# Fitting a helical minibinder to CmpC

The target was CmpC, a bacterial bicarbonate transport ATP-binding protein.

Target sequence: MNDRIDSHAGAQTAHHGNDTPRAKSSDTMIAIEGVSKRYGEFQALERVDMDIARGEFVVLLGASGCGKSTLLNLITGFDAPTTGRIRVNDREVKGIDPHCGMVFQQYALFPWLSVLDNVAFGLKMKGIDKTTRYATARRYIDMVGLKGFEDRYPKALSGGMRQRVSIARVLANDPDVILLDEPFAALDAMTRQVLQEELLQIYQKSGKTIVFITHSIDEALMLSTRMVIMSARPGRVACDLTNDLPMPRDAQVQLSPRYNELKSQIWNTVQTEVMRSLESQAA

Starting minibinder: MELEERIERLERSMQRSWRRMWLNVQRFNQRLLEEARRNPDYWESREFFRAKRKMERAVDKFSRRYGRDEKKLKKLERRLERELRR

Predicted structure:
Amino acid sequence: MNDRIDSHAGAQTAHHGNDTPRAKSSDTMIAIEGVSKRYGEFQALERVDMDIARGEFVVLLGASGCGKSTLLNLITGFDAPTTGRIRVNDREVKGIDPHCGMVFQQYALFPWLSVLDNVAFGLKMKGIDKTTRYATARRYIDMVGLKGFEDRYPKALSGGMRQRVSIARVLANDPDVILLDEPFAALDAMTRQVLQEELLQIYQKSGKTIVFITHSIDEALMLSTRMVIMSARPGRVACDLTNDLPMPRDAQVQLSPRYNELKSQIWNTVQTEVMRSLESQAA
Amino acid sequence: MELEERIERLERSMQRSWRRMWLNVQRFNQRLLEEARRNPDYWESREFFRAKRKMERAVDKFSRRYGRDEKKLKKLERRLERELRR
């Protein structure tokens, strides 16, 4: 359950830009520039350089402890890099920002609010008038496949339906990026498959930039436009692959020779990084 | 530059206040869920409706203040843009 924001979240660290500002790139949504992260003696990320273009669906893959969640927390602004900087939509990340969506949080829905009012809640906090926020909320409710459920309350919803409402609630705030940390890991296989298909449809309709963390190679192949494999201890980019599988991502794709080629390539890369990590520990 | 520093200060202030308000709303929601576990009739109680109204008023007050700050931020950003063009 992931419905709390830590009340002592990251000390406010003013980052004075020592680097000369570069010309704005309209195609880059997330720029990770020479980023490292250290917790005392533990180096979680060594040096990460990565640009994520607008409209990419990037999956971060890797073994447990490879810094995927650390990188996500730096992109959201929950934590600050030790060195380097991150920019989202050409703005340097200097703390938690409503426009830089920590999108997937397992916040409990407000039980006294309808689906409509839950989805519109962030817009209400921003002072958006009722007519406008409800029109926006209805569009996102429809987008996540819950048209007709606007007047329902959370107790009348299944777990999968609550997850869809949570996604719609985040999307309705029009975030620049959507960041998802193993969002389907606790779900049964059938429910997971349904929500994966729906997330992909939402991606295609919205055109948002997504960063999705998983350890599932099949999830990465079925969802992403790009796959980044992270090494462990310390975290680094080990491999950065374009996913050229065709849309729609269905059973025909899953059975295709190209799917098996990519899966084998990713598996071999992950195995190499696991073996490297085990050899490091044995030394 | 003083204008850039004013923009950054305002942005940080708005981010802190939004985060604080969001956490307050989440804590409020958790307390309500706890009360409902102990009392099946809680959602029909006067205590619930009083707490709900108090939270709604706080959200309304916050949203008006946040909206004013957002307008102020936009004005400062437009000023900065004009200065950089010169």

Every structure and binding outcome here was computed, and none was measured.

## Around the target's Tyr107 and Trp112

The first mutant, Q26D, replaced a glutamine on the binder's first helix that grazed the target's Tyr107 and Phe110. Predicted binding was essentially preserved, and the starting design remained the incumbent. Asp26 only brushed the target's Ala108, so one marginal contact had apparently replaced another.

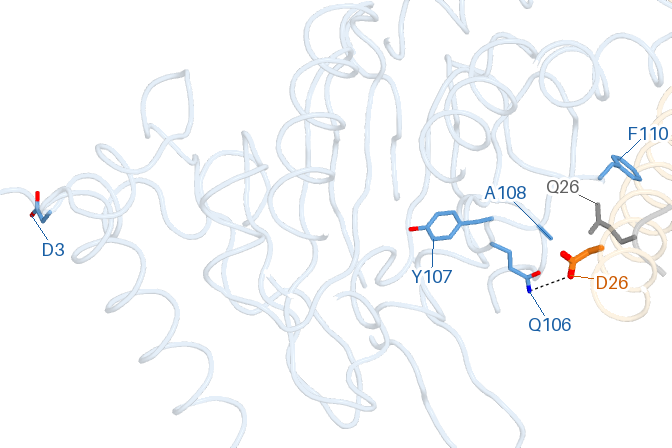
Q26D near the target's Tyr107, Ala108 and Phe110, with the old side chain in gray, the new one in orange and target residues in blue. The close-ups each come from a single predicted structure, whose polar contacts are dashed; the text counts only contacts that most of the models share.

Next came R27N, L32P and S63N. The binder's Arg27 had no lasting contact, Leu32 rested on the target's Trp112, and Ser63, on the second helix, met the target's Met125. This mutant was expected to bind far less tightly and was dropped. It could not be placed reliably on the target. Proline disrupts helices, making L32P a natural suspect, though it was never tried alone.

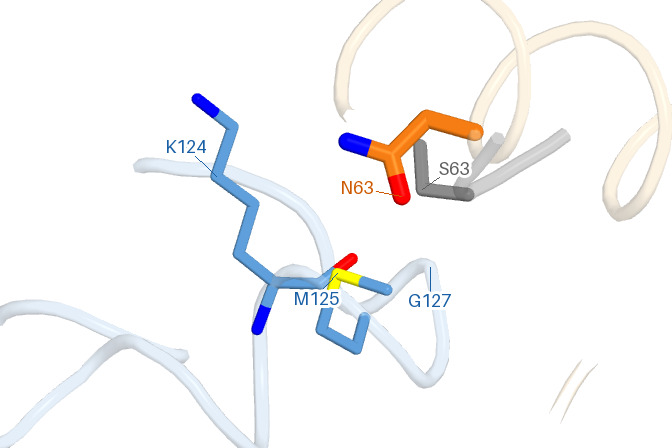
S63N beside the target's Lys124, Met125 and Gly127.

F28Y and F62M changed two binder phenylalanines, the first lying against the target's Trp112 and the second just reaching its Met125. With both in place, the target was predicted to be engaged less well than by the incumbent. No dependable complex emerged, so the contacts could not explain the loss.

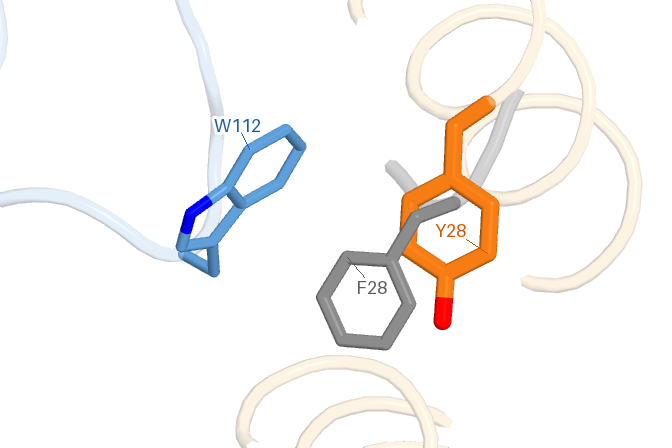
F28Y next to the target's Trp112.

Q26S returned to the glutamine that skimmed the target's Tyr107 and Phe110. Carrying it, the binder was predicted to bind better, and it became the incumbent. Ser26 made no consistent contact. Perhaps it helped to withdraw a larger polar group from an aromatic patch, which aspartate would not have achieved.

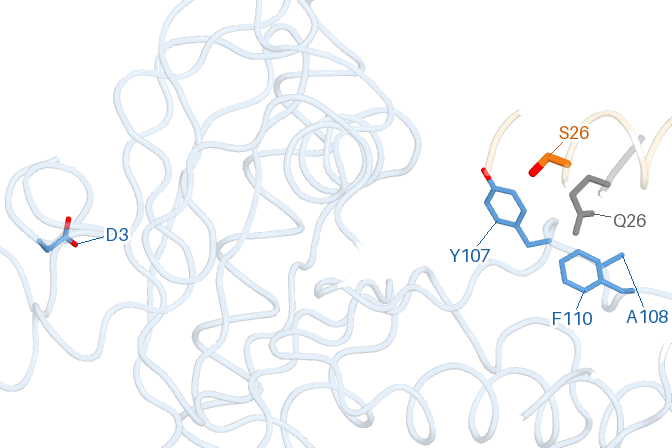
Q26S near the target's Tyr107, Ala108 and Phe110.

## The second helix and the target's Met125

E77W altered a glutamate on the binder's second helix that had no regular partner on the target. Recognition was predicted to deteriorate sharply, and Glu77 stayed. The mutant had no trustworthy bound arrangement, and no lost contact accounted for the result. The glutamate may have helped stabilize the binder's own helix.

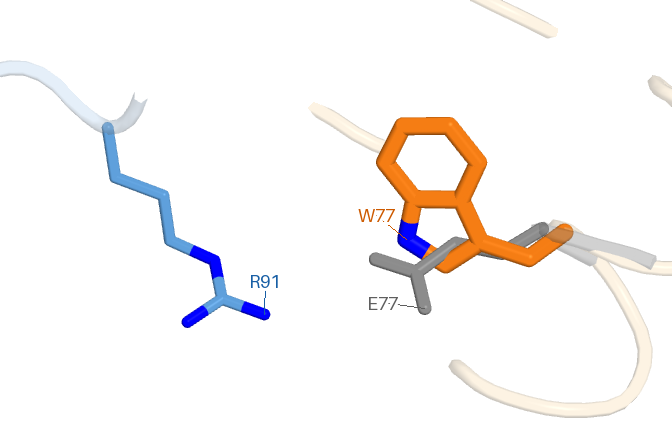
E77W and the target's Arg91, with the mutant laid onto the earlier design's pose.

W18V arrived with S63Y. The binder's Trp18 lay across the target's Ile96, Pro98, Met125 and Lys126, while Ser63 touched that same methionine. Modelled binding was severely impaired, with no reliable placement, and neither mutation was kept. Valine may have covered too little surface, tyrosine may have crowded its site, or both.

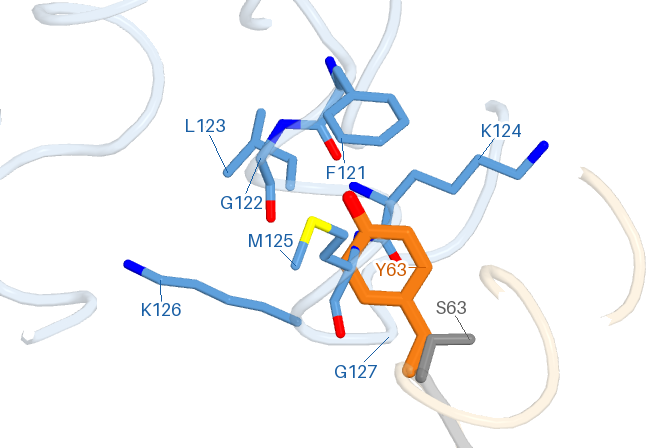
S63Y, laid onto the earlier design's pose, beside the target's Phe121 through Gly127.

## Along the first helix, facing the target's Ile96 and Phe110

R19S shortened a binder arginine that leaned on the target's Ile96. The mutant was expected to bind far more tightly, and it took over as incumbent. Ser19 nestled against the target's Gly95 and Ile96 and hydrogen-bonded to the Ile96 backbone. The binder's Gln15 gained hydrogen bonds to the backbone of both residues, and Trp18 reached the target's Asp97. A small side chain probably let the helix approach this loop closely enough to pair with its exposed backbone.

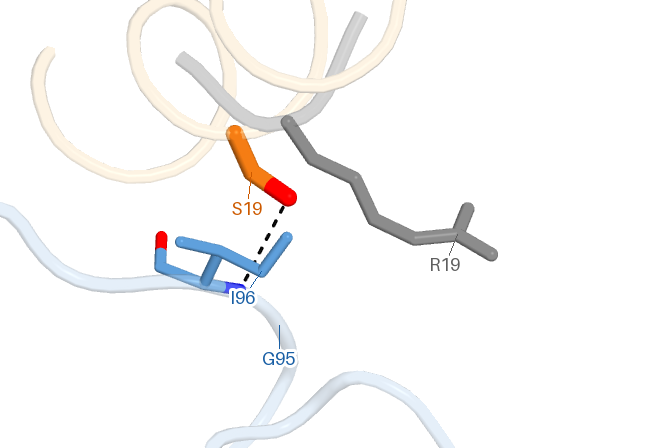
R19S beside the target's Gly95 and Ile96.

N29E replaced a binder asparagine that hydrogen-bonded to the backbone of the target's Leu109 and touched its Phe110. With glutamate in place, predicted engagement was worse, so Asn29 remained. Glu29 contacted the target's Phe110, Pro111 and Trp112 but lacked the hydrogen bond. Holding an unpaired charge against these nonpolar rings was probably costly.

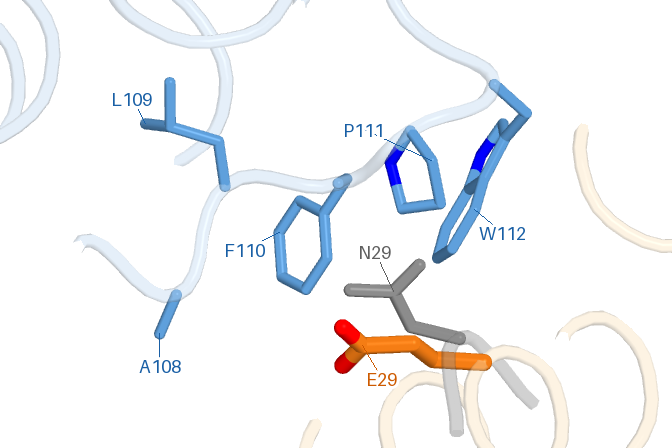
N29E along the target's loop from Ala108 to Trp112.

Q15R, W22M and S26F were tried together. In the incumbent, Gln15 bonded to the target's Gly95 and Ile96 backbone and touched its Asp97, Trp22 covered the target's Phe78 and Ile96, and Ser26 had no stable partner. Carrying all three, the binder was predicted to bind better and became the incumbent.

Arg15 formed a salt bridge with the target's Asp97, although it also lay against the target's like-charged Arg91. Met22 met the target's Ile96, Tyr107 and Met125, and Phe26 reached the target's Phe78, Met102 and Tyr107. A slimmer residue at 22 may have made room for a ring one turn along, spreading the hydrophobic contact, but no single mutation could be credited.

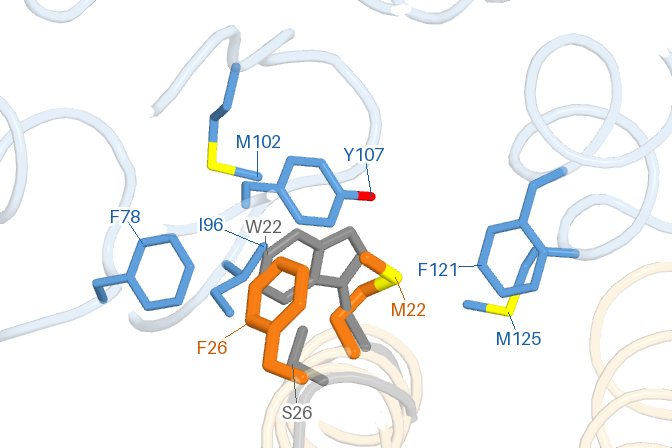
W22M and S26F among the target's Phe78, Ile96, Met102, Tyr107, Phe121 and Met125.

M22F then changed the new methionine, which touched the target's Ile96, Tyr107 and Met125. Recognition was predicted to continue largely unaltered, and Met22 was retained. Phe22 lay against the target's Phe78, Ile96, Met102 and Tyr107, suggesting that this patch accepted more than one hydrophobic shape.

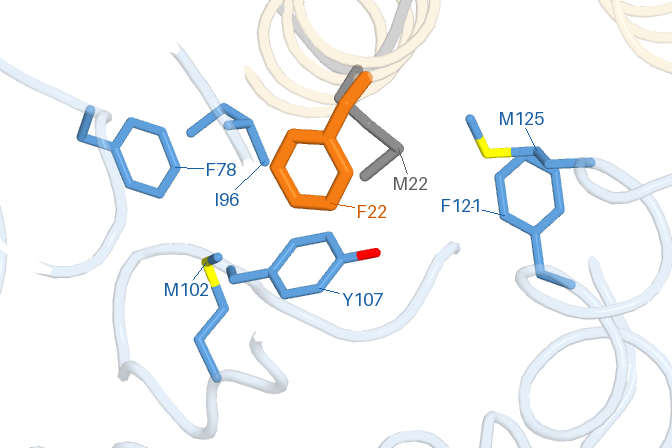
M22F with the target's Phe78, Ile96, Met102, Tyr107 and Met125.

## Where both helices meet the target

N29S was paired with S63G. The binder's Asn29 now bonded to the backbone of the target's Ala108 and touched its Phe110 and Trp112. Ser63 bonded to the backbone of the target's Lys124 and touched its Met125. Computed binding improved, and both mutations were carried forward.

Ser29 kept both aromatic contacts, Gly63 only skimmed the target's Lys124 through Gly127, and both hydrogen bonds disappeared. Elsewhere, the binder's Glu11 gained a salt bridge to the target's Arg91, while Leu33 and Val59 picked up the target's Pro111 and Met125, respectively. The smaller residues may together have let the helices settle more snugly.

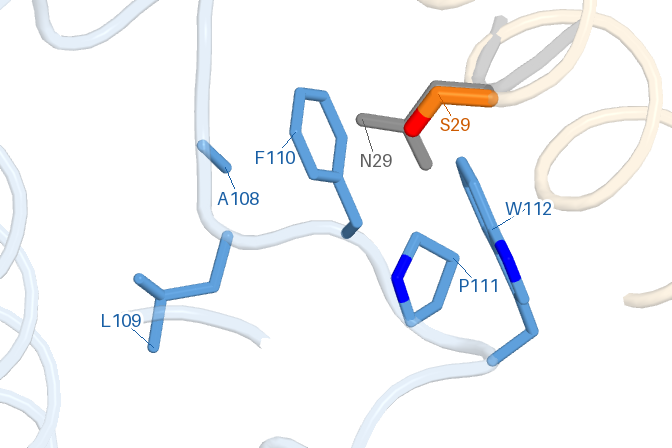
N29S near the target's Ala108, Phe110 and Trp112.

M21L, L33M and F62I exchanged hydrophobic residues. The binder's Met21 and Phe62 both pressed on the target's Met125, and Leu33 sat on its Pro111. The mutant was expected to bind far less tightly and was set aside.

Leu21 and Met33 kept their partners, but Ile62 scarcely reached the target's Met125 and the binder's Val59 lost it. Trp18 gained contact with the target's Gly122, and Gly63 made a backbone hydrogen bond to the target's Gly127, evidently without compensating. Looser packing around Met125 was a plausible cause, though the mutations were not separated.

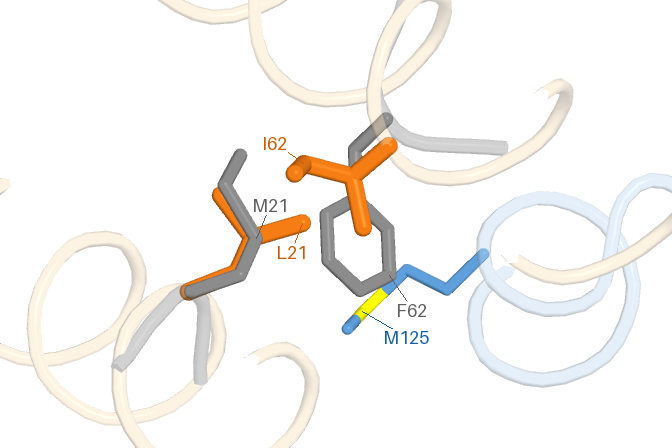
M21L and F62I around the target's Met125.

F26Y came with G67D. The binder's Phe26 contacted the target's Phe78, Ile96, Tyr107 and Phe110, while Gly67 grazed the target's Lys126. With both in place, modelled engagement roughly matched that of the incumbent, which stayed. Tyr26 kept the aromatic partners but lost Ile96, Asp67 brushed the target's Lys126 and Gly127, and Trp18 regained the target's Asp97. The ring seemed to do much the same job with a hydroxyl attached.

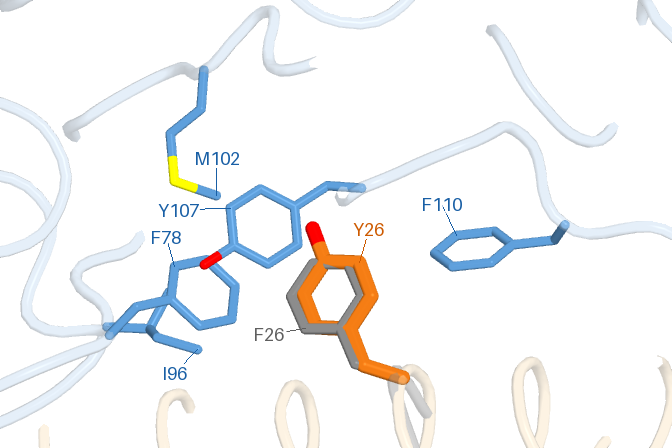
F26Y among the target's Phe78, Ile96, Tyr107 and Phe110.

K52A trimmed a second-helix lysine that lay against the target's Trp112. Carrying it, the binder was predicted to bind much like the incumbent, and Lys52 was kept. Ala52 still touched Trp112. The binder's Glu56 now packed against and hydrogen-bonded to that tryptophan and formed a salt bridge with the target's Lys124, possibly offsetting the lost lysine chain.

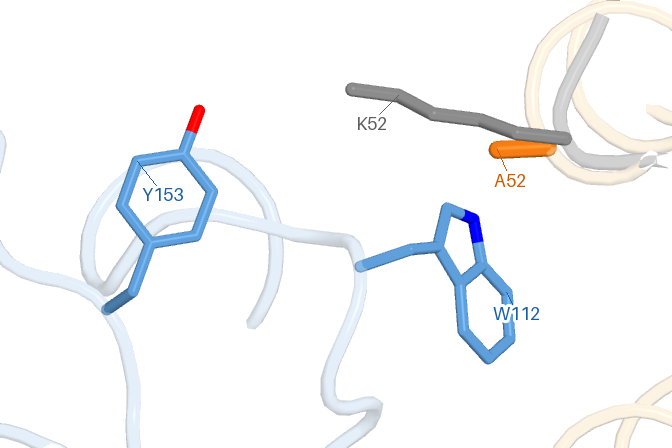
K52A near the target's Trp112 and Tyr153.

F26L and E70K changed the binder's ring on the target's Phe78, Ile96, Tyr107 and Phe110, along with a glutamate that just reached the target's Lys126. Predicted recognition stayed about the same, and neither was adopted. Leu26 held the aromatic contacts without Ile96, and Lys70 found no lasting partner. Nonpolar bulk at 26 appeared to suffice without a ring.

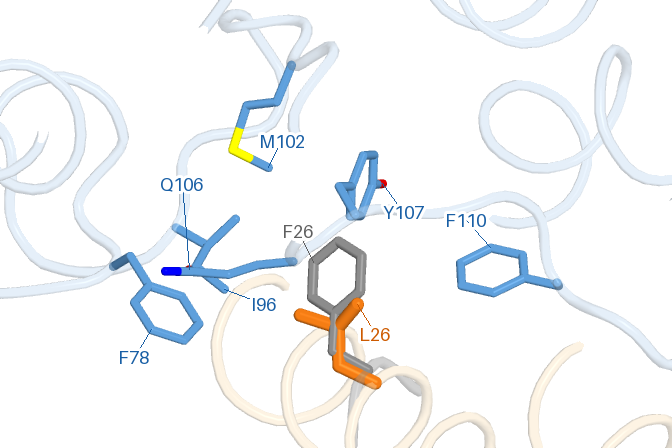
F26L among the target's Phe78, Ile96, Tyr107 and Phe110.

## The whole interface

The best design carried Q15R, R19S, W22M, Q26F, N29S and S63G. Its interface was confidently modelled, and it was predicted to bind far better than the starting design.

Final sequence: MELEERIERLERSMRRSWSRMMLNVFRFSQRLLEEARRNPDYWESREFFRAKRKMERAVDKFGRRYGRDEKKLKKLERRLERELRR

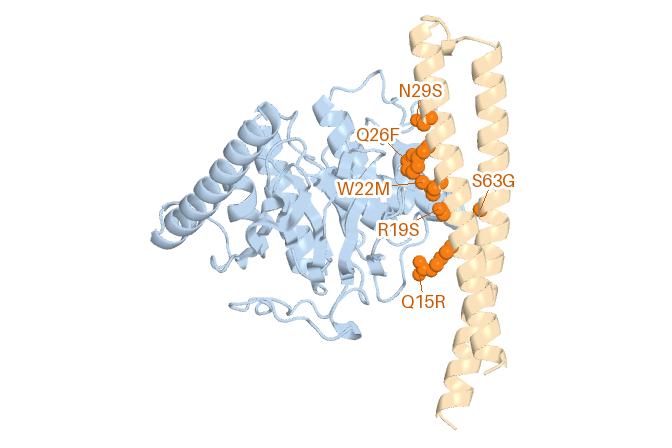
The final complex, with the target in pale blue, the binder in pale orange and side chains that differ from the start as orange spheres.

The predictions favored a broad hydrophobic face on the binder. Trp18, Met21, Met22, Val59 and Phe62 surrounded the target's Met125, while Val25, Phe28, Leu32 and Phe48 gathered around its Trp112. Position 22 accepted methionine or phenylalanine. Position 26, facing the target's Phe78, Tyr107 and Phe110, accepted phenylalanine, tyrosine or leucine. At the edges, the binder's Glu11 and Asp60 paired with the target's Arg91 and Lys124.

They also favored small residues close to the target's backbone. The clearest case was serine at 19, with serine at 29 and glycine at 63 supported only as a pair. They argued against glutamate at 29 and tryptophan at 77. On the weaker evidence of combined mutations, they also discouraged proline within the first helix, shrinking Trp18, enlarging position 63, and replacing Phe28 or Phe62.